Engineer: A tyrosine sits among acidic residues on one helix of our target, a toxin from a Rhizobiaceae bacterium. The binder is an antibody Fv, numbered sequentially along each chain.

The toxin sequence is: MARYRLSRIADQKIESIYEYSILRFGEAQADSYFLGLHDLFELLASNPLMGQEEPELGDGIRRFLYEAHIVFYRPMSDGVLILDLKGVRQR

The starting antibody is: VH: EVQLQQSGPGLVKPSQTLSLTCAISGDSISRVAVTWNWIRQSPSRGLEWLGRTYYTTKWYNDYAVSVKSRITINPDTSKNQFSLQLNSVTPEDTAVYYCARARKRVIGRQFQYTLDVWGQGTMVTVSS VL: QAVVTQPASVSGSPGQSITISCTGTSSDVRVLDGVSWYQQHPGKAPKLIIYEVDIRPSGISYRFSGSKSGNTASLTISGLQAEDEANYYCSSDNNPTSFGGGTKVTVL

Structure prediction before any mutation:
Amino acid sequence: MARYRLSRIADQKIESIYEYSILRFGEAQADSYFLGLHDLFELLASNPLMGQEEPELGDGIRRFLYEAHIVFYRPMSDGVLILDLKGVRQR
Amino acid sequence: EVQLQQSGPGLVKPSQTLSLTCAISGDSISRVAVTWNWIRQSPSRGLEWLGRTYYTTKWYNDYAVSVKSRITINPDTSKNQFSLQLNSVTPEDTAVYYCARARKRVIGRQFQYTLDVWGQGTMVTVSS
Amino acid sequence: QAVVTQPASVSGSPGQSITISCTGTSSDVRVLDGVSWYQQHPGKAPKLIIYEVDIRPSGISYRFSGSKSGNTASLTISGLQAEDEANYYCSSDNNPTSFGGGTKVTVL
Repeated sequence: MARYRLSRIADQKIESIYEYSILRFGEAQADSYFLGLHDLFELLASNPLMGQEEPELGDGIRRFLYEAHIVFYRPMSDGVLILDLKGVRQR
Repeated sequence: EVQLQQSGPGLVKPSQTLSLTCAISGDSISRVAVTWNWIRQSPSRGLEWLGRTYYTTKWYNDYAVSVKSRITINPDTSKNQFSLQLNSVTPEDTAVYYCARARKRVIGRQFQYTLDVWGQGTMVTVSS
Repeated sequence: QAVVTQPASVSGSPGQSITISCTGTSSDVRVLDGVSWYQQHPGKAPKLIIYEVDIRPSGISYRFSGSKSGNTASLTISGLQAEDEANYYCSSDNNPTSFGGGTKVTVL
């Protein structure tokens, strides 16, 4: 079964964004957003090539938009490695 | 570094209220996506989660079914600490009591609560 | 009825590898989605050594590793040392948290 894994950077950013989302939008909206984010990670693991290539960041790196965030990841032999998340207006 | 320091009496008479306090340093009791928990340990029951308090937009409590009728956990934001009160104790409540922080995270399609920081433990004996 | 079960004891010689199992008591494998392992020496509080099945917190020796297959999560201690002699607990980190009964590890 295809799997996703989080880099240390992605893991820390997800935690920080989740905490921010609770404070800004409340727990119910934050929970819904992040359950959907992890559903996207499962979809990427099953379809590693569906994201757009991002050669500026390195060979094999792809990106996919999820709501207010861009997910950066790399296909792996058994799924994907989630590398980073950035807000849509973040560089 | 996050540290949890427990205090409270180690001897309680049957039918009285067990009362313990956990002071937090290096973190805020109002930090979201964490919960503040009480766990106890005895030879007969092993490790047993009792309940928690936590903040989002307001304060919430969750209590284990086994003690729900007798337990209260209260935050004290001004002192950055939280308490355990367990009413109507019996010798069966004799245990080492721990406070602990849990981090709330998403794993697959589930929310998971990882107890990552523990207090030092308080041996509480319920005896005449 | 316990949510997860563990063997009561496991032993090994210094330098060997040992494995402790944490098995779900029901067919609902979601109880093992998030598994933590705790080390507890006599008179001390439990210490988190593995969370989310296979993640090691900072400061925990690489000799400790976690895995999961089917309805069983496992803790492996490689290069067994005398200080590894302790009780080890797994937990299902669902809401509410459920602990296994603990496994005493003896270093021969």

Analyst: That is the toxin's Tyr18, flanked by Glu15 and Glu19. Every structure and binding effect we discuss is computed, and none is an experimental measurement.

Engineer: What does heavy-chain A33L, in CDR-H1, do?

Analyst: It gives a better predicted binder and becomes the parent. Alanine touches only the toxin's Tyr18, while leucine also reaches Glu19 and Ile22, probably burying more of the helix surface. Heavy-chain Val106 gains contact with the toxin's Leu35, though heavy-chain Lys104 loses its hydrogen bond and packing with Tyr18.

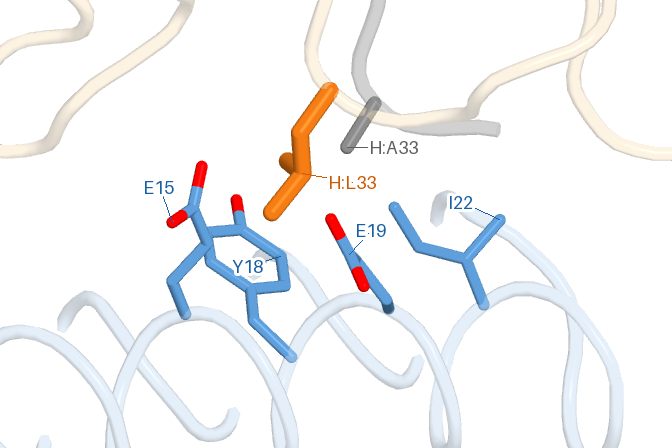
Heavy-chain A33L near the toxin's Glu15, Tyr18, Glu19 and Ile22, with the old side chain gray, the new one orange and toxin residues blue. These views use one predicted model apiece and draw its polar contacts as dashes; some don't hold up in repeat predictions, and the text doesn't count them.

Engineer: And heavy-chain K104G, in CDR-H3?

Analyst: That candidate is a far poorer predicted binder. The lysine forms salt bridges with the toxin's Glu27 and Asp31, and with glycine no reliable bound structure emerges. Losing the positive charge is a likely cause, and glycine may also loosen the loop.

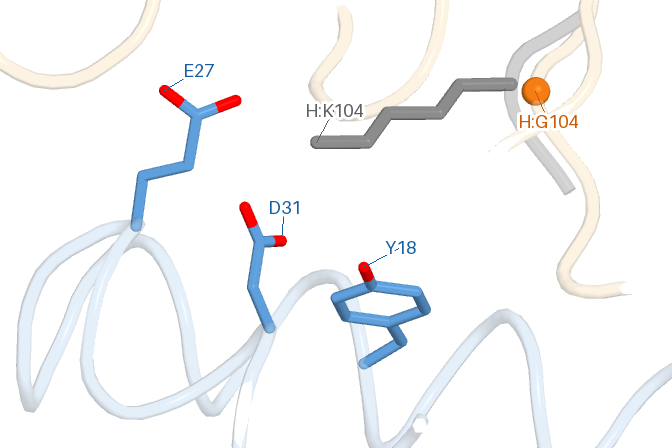
Heavy-chain K104G overlaid on the parent's pose, with the toxin's Tyr18, Glu27 and Asp31.

Engineer: How about heavy-chain Q112Y, further along that loop?

Analyst: The result is a better predicted binder, and it is carried forward. Neither side chain touches the toxin consistently, so the contacts don't explain the gain.

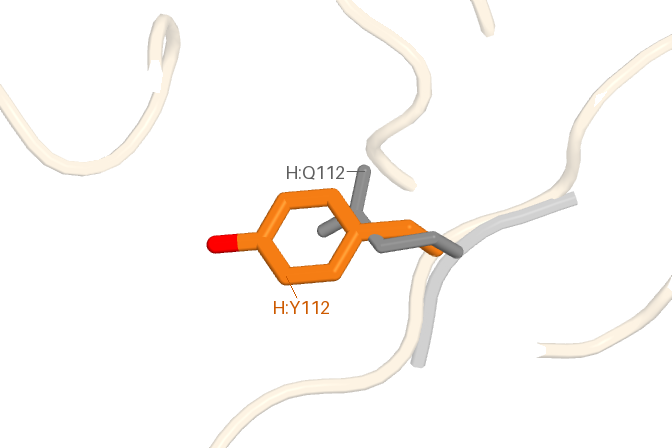
Heavy-chain Q112Y, with no toxin residue near enough to show.

Engineer: What happens with heavy-chain R31L/V32L/G108Q/R109F?

Analyst: It is a much poorer predicted binder, with no dependable placement on the toxin. In the parent, Arg31 pairs with the toxin's Glu15 and Glu19, and Arg109 with its Asp39. Val32 rests against the toxin's Glu19, Ile22 and Leu23, while the Gly108 backbone hydrogen-bonds to its Tyr4. Hydrophobic replacements cannot keep the salt bridges, but no single mutation can be blamed.

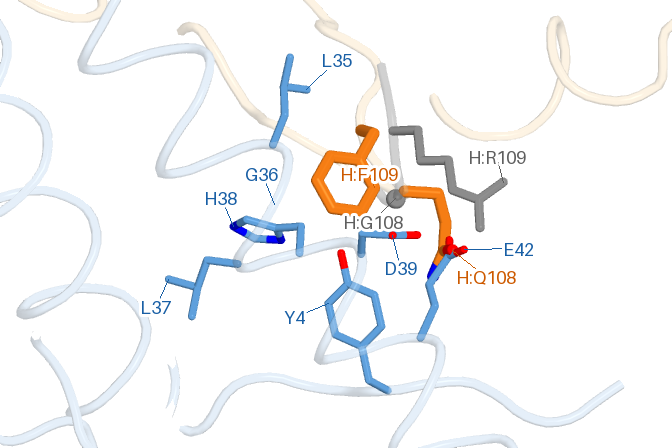
Heavy-chain R109F and G108Q overlaid on the parent's pose, near the toxin's Tyr4, Leu35, His38 and Asp39.

Engineer: What about heavy-chain F111R, in CDR-H3?

Analyst: This too is a far poorer predicted binder. The phenylalanine lies against the toxin's Asp31 and Leu35, and with arginine the bound arrangement becomes uncertain. Despite the nearby acid, this spot seems to favor a hydrophobic ring over a flexible charged side chain.

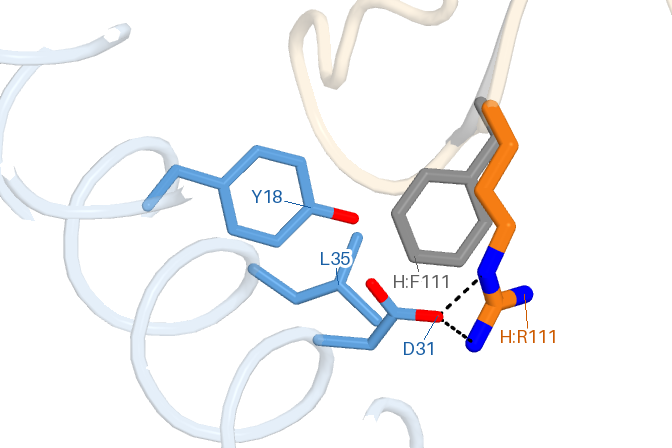
Heavy-chain F111R beside the toxin's Tyr18, Asp31 and Leu35.

Engineer: And heavy-chain I107V?

Analyst: It is a comparable predicted binder, so the parent stays. Isoleucine only grazes the toxin's Tyr4, and valine makes no lasting contact. The extra carbon apparently contributes little.

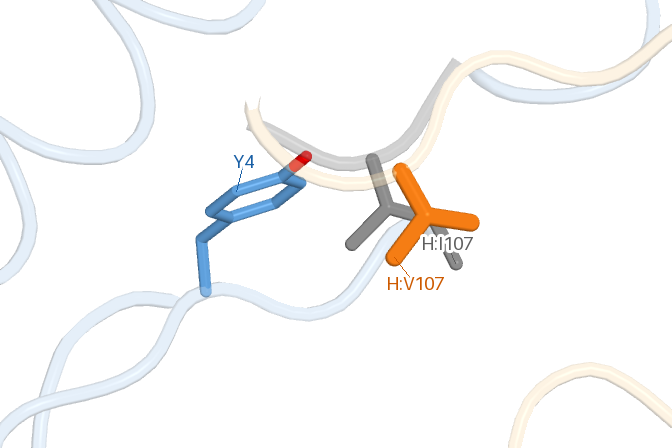
Heavy-chain I107V near the toxin's Tyr4.

Engineer: What does light-chain D54Y, in CDR-L2, change?

Analyst: Predicted binding is about the same, and the mutation is not kept. Aspartate forms a salt bridge with Arg3 on a toxin strand, and tyrosine packs against that same arginine. One interaction may be compensating for the other.

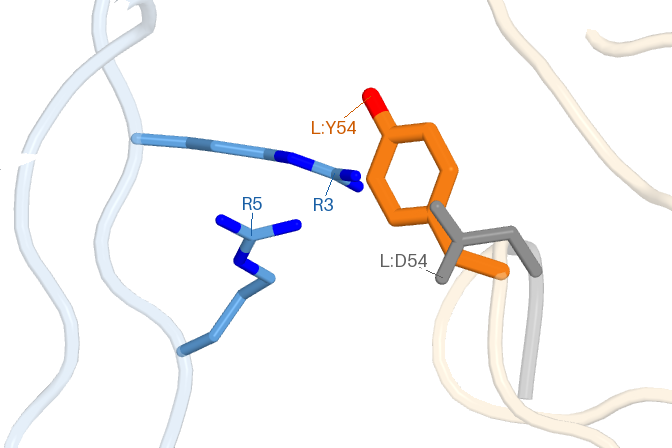
Light-chain D54Y beside the toxin's Arg3 and Arg5.

Engineer: How does heavy-chain L33F/Y54L/T57I fare, spanning CDR-H1 and CDR-H2?

Analyst: It is a far poorer predicted binder. Phe33 keeps the toxin's Tyr18 but trades Glu19 and Ile22 for Ile14, Glu15 and Phe34. Positions 54 and 57 have little or no contact before or after. The antibody shifts, and although heavy-chain Tyr60 gains a hydrogen bond to the toxin's Glu27, heavy-chain Arg31 and Lys104 lose their salt bridges to Glu19 and Glu27. The ring may fit badly, though its effect isn't isolated.

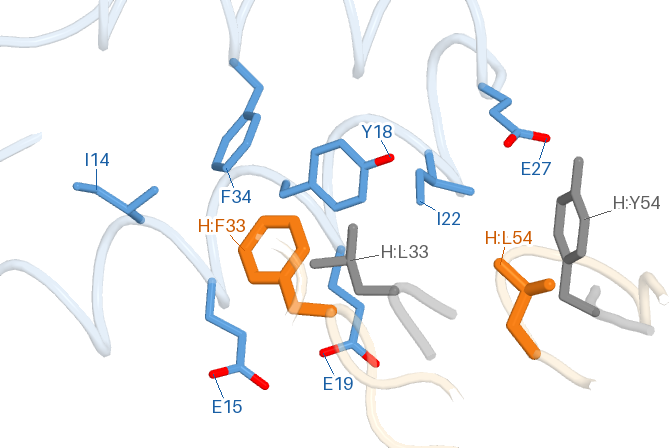
Heavy-chain L33F and Y54L, with the toxin's Ile14, Glu15, Tyr18, Glu19, Ile22 and Phe34.

Engineer: And heavy-chain L33R alone?

Analyst: Arginine makes a much poorer predicted binder. It also leaves the toxin's Glu19 and Ile22, lying against Glu15, Tyr18 and Phe34 without forming a salt bridge. Despite some new contacts elsewhere, heavy-chain Arg31 and Arg105 lose their pairings with the toxin's Glu19 and Asp11. I infer that a bulkier side chain here disturbs the surrounding charge pairs.

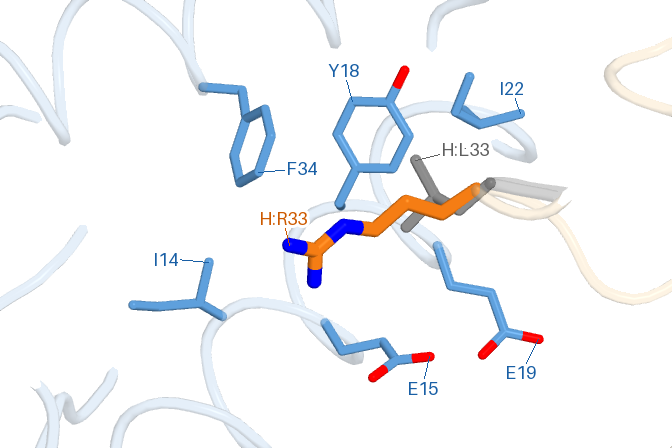
Heavy-chain L33R among the toxin's Glu15, Tyr18, Glu19, Ile22 and Phe34.

Engineer: What about heavy-chain G108V, in CDR-H3?

Analyst: That is a far poorer predicted binder. Glycine's backbone hydrogen bond to the toxin's Tyr4 disappears, and valine merely brushes Glu42. The loop probably needs glycine's small size or backbone freedom to make that bond.

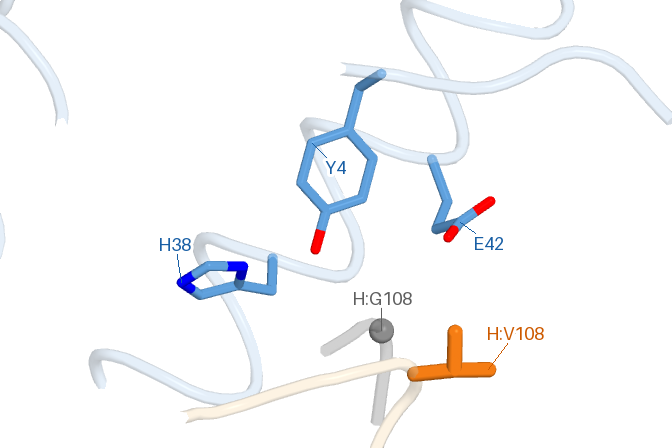
Heavy-chain G108V near the toxin's Tyr4, His38 and Glu42.

Engineer: And heavy-chain R105D/V106L/I107V/G108S?

Analyst: The candidate is a much poorer predicted binder, and its position on the toxin is unresolved. In the parent, Arg105 pairs with the toxin's Asp11, and Val106 nestles against its Tyr18, Leu35 and His38. Aspartate would repel Asp11, and serine could disrupt the backbone bond to Tyr4. I107V is neutral alone, but the other mutations can't be separated.

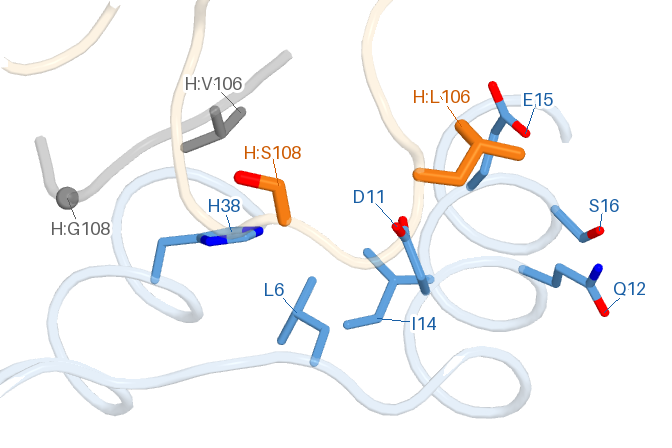
Heavy-chain V106L and G108S overlaid on the parent's pose, near the toxin's Asp11, Ile14, Glu15 and His38.

Engineer: What comes of heavy-chain Y60H/I107V with light-chain D93N?

Analyst: Together they make a better predicted binder, which becomes the parent. In CDR-H2, His60 just reaches the toxin's Glu27, where tyrosine has no stable contact. Val107 grazes the toxin's Tyr4 as isoleucine does, and light-chain position 93, in CDR-L3, stays out of contact. Removing a negative charge might suit this acidic site, but the contacts offer little explanation.

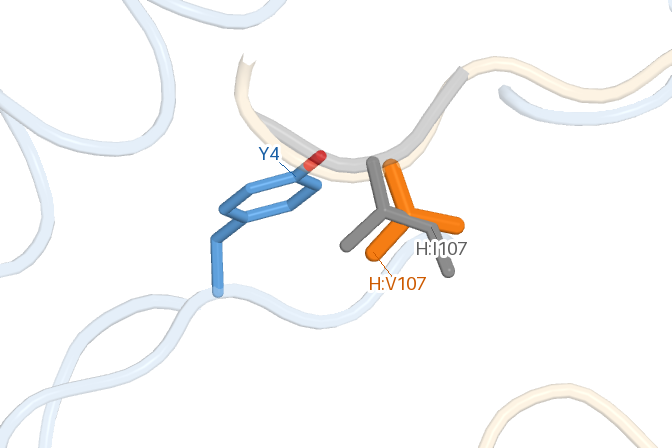
Heavy-chain I107V beside the toxin's Tyr4.

Engineer: How about heavy-chain V32I/T35S/R103T?

Analyst: It is a far poorer predicted binder. Threonine gives up the Arg103 salt bridge to the toxin's Glu15. Ile32 touches the toxin's Tyr18 and Glu19, losing valine's contacts with Ile22 and Leu23, while position 35 makes no steady contact either way. Heavy-chain Arg31 and Leu33 both lose Glu19, and Leu33 also loses Ile22. CDR-H1 seems to slip along the helix, though which mutation drives this is unclear.

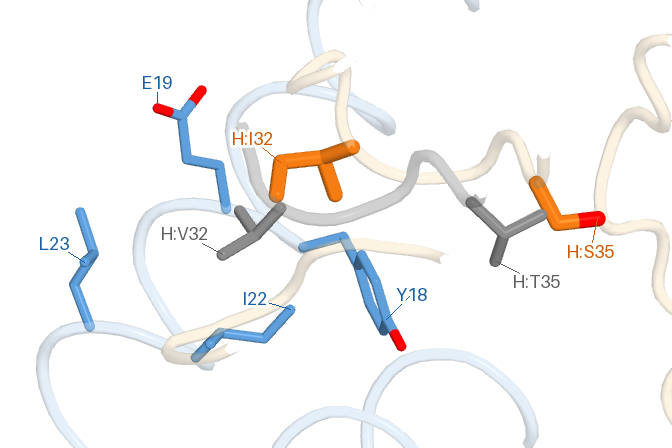
Heavy-chain V32I and T35S, with the toxin's Tyr18, Glu19, Ile22 and Leu23.

Engineer: And heavy-chain I29V/R109H/L115I with light-chain N94Q?

Analyst: This combination is a better predicted binder and takes over as the parent. Only position 109 steadily touches the toxin. Histidine keeps the packing against its Asp39, replaces the salt bridge with a hydrogen bond, and adds contact with Leu35. A compact polar ring may suit that spot, but the other mutations could contribute indirectly.

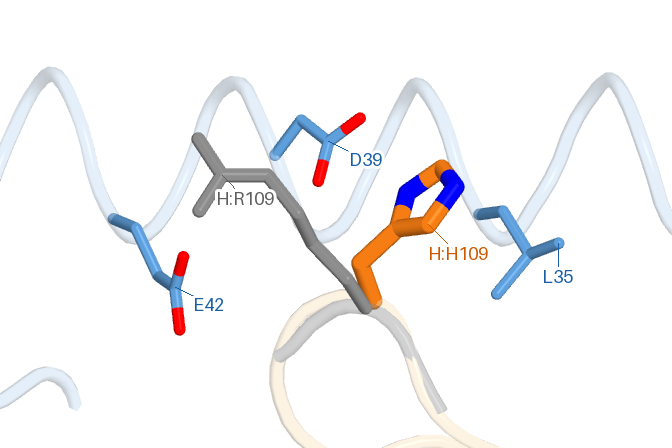
Heavy-chain R109H near the toxin's Leu35, Asp39 and Glu42.

Engineer: What does heavy-chain V29I/L33A/H109R do?

Analyst: Restoring those starting residues gives a much poorer predicted binder. Ala33 retains only the toxin's Tyr18, losing Glu15, Glu19 and Ile22. Arg109 regains the Asp39 salt bridge and hydrogen-bonds to the Leu35 backbone, while position 29 stays out of contact. Heavy-chain Lys104 recovers its Tyr18 contacts, but heavy-chain Val106 loses Tyr18 and Gly108 loses Tyr4. This fits the earlier gain from A33L without isolating it.

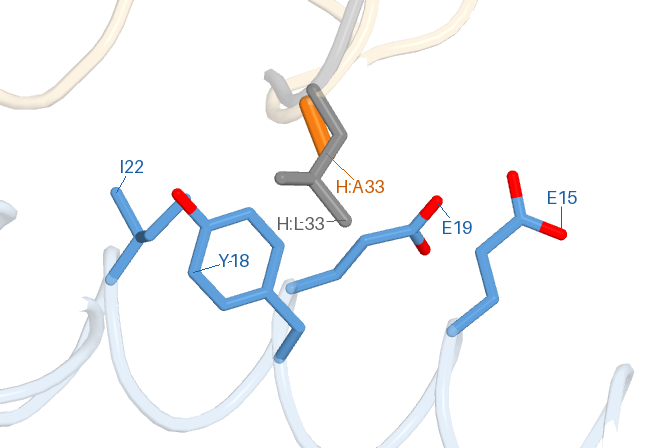
Heavy-chain L33A beside the toxin's Glu15, Tyr18, Glu19 and Ile22.

Engineer: Which design is best overall?

Analyst: The one carrying heavy-chain I29V/A33L/Y60H/I107V/R109H/Q112Y/L115I and light-chain D93N/N94Q. It is a far better predicted binder than the starting antibody, with a confidently modelled interface.

Its sequence is: VH: EVQLQQSGPGLVKPSQTLSLTCAISGDSVSRVLVTWNWIRQSPSRGLEWLGRTYYTTKWHNDYAVSVKSRITINPDTSKNQFSLQLNSVTPEDTAVYYCARARKRVVGHQFYYTIDVWGQGTMVTVSS VL: QAVVTQPASVSGSPGQSITISCTGTSSDVRVLDGVSWYQQHPGKAPKLIIYEVDIRPSGISYRFSGSKSGNTASLTISGLQAEDEANYYCSSNQNPTSFGGGTKVTVL

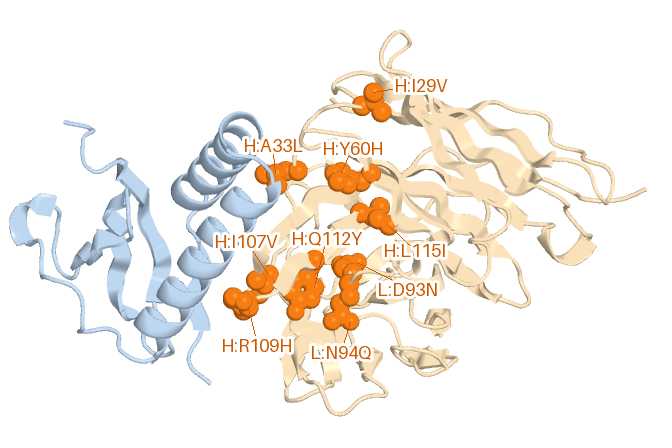
The final complex, with the toxin pale blue, the antibody pale orange and side chains that differ from the start as orange spheres.

Engineer: So what does this toxin want from a binder?

Analyst: The predictions favor positive charges around a hydrophobic center. Heavy-chain Arg31, Arg103 and Arg105 meet the toxin's Glu19, Glu15 and Asp11 respectively, and Lys104 meets its Glu27 and Asp31. Of these, only Lys104 is tested alone.

For packing, they favor a medium aliphatic side chain, leucine, at heavy-chain 33 against the toxin's Tyr18 and Ile22, with valines at 32 and 106. An aromatic ring at heavy-chain 111 covers the toxin's Leu35. Glycine at heavy-chain 108 preserves the backbone bond to Tyr4, and histidine at 109 appears to suit Asp39. Heavy-chain 107 accepts isoleucine or valine, and light-chain 54 accepts aspartate or tyrosine.

The predictions argue against stripping the charges that face the acidic patch, putting arginine at heavy-chain 33 or 111 just because acids are near, shrinking or enlarging Leu33, and adding a side chain at Gly108.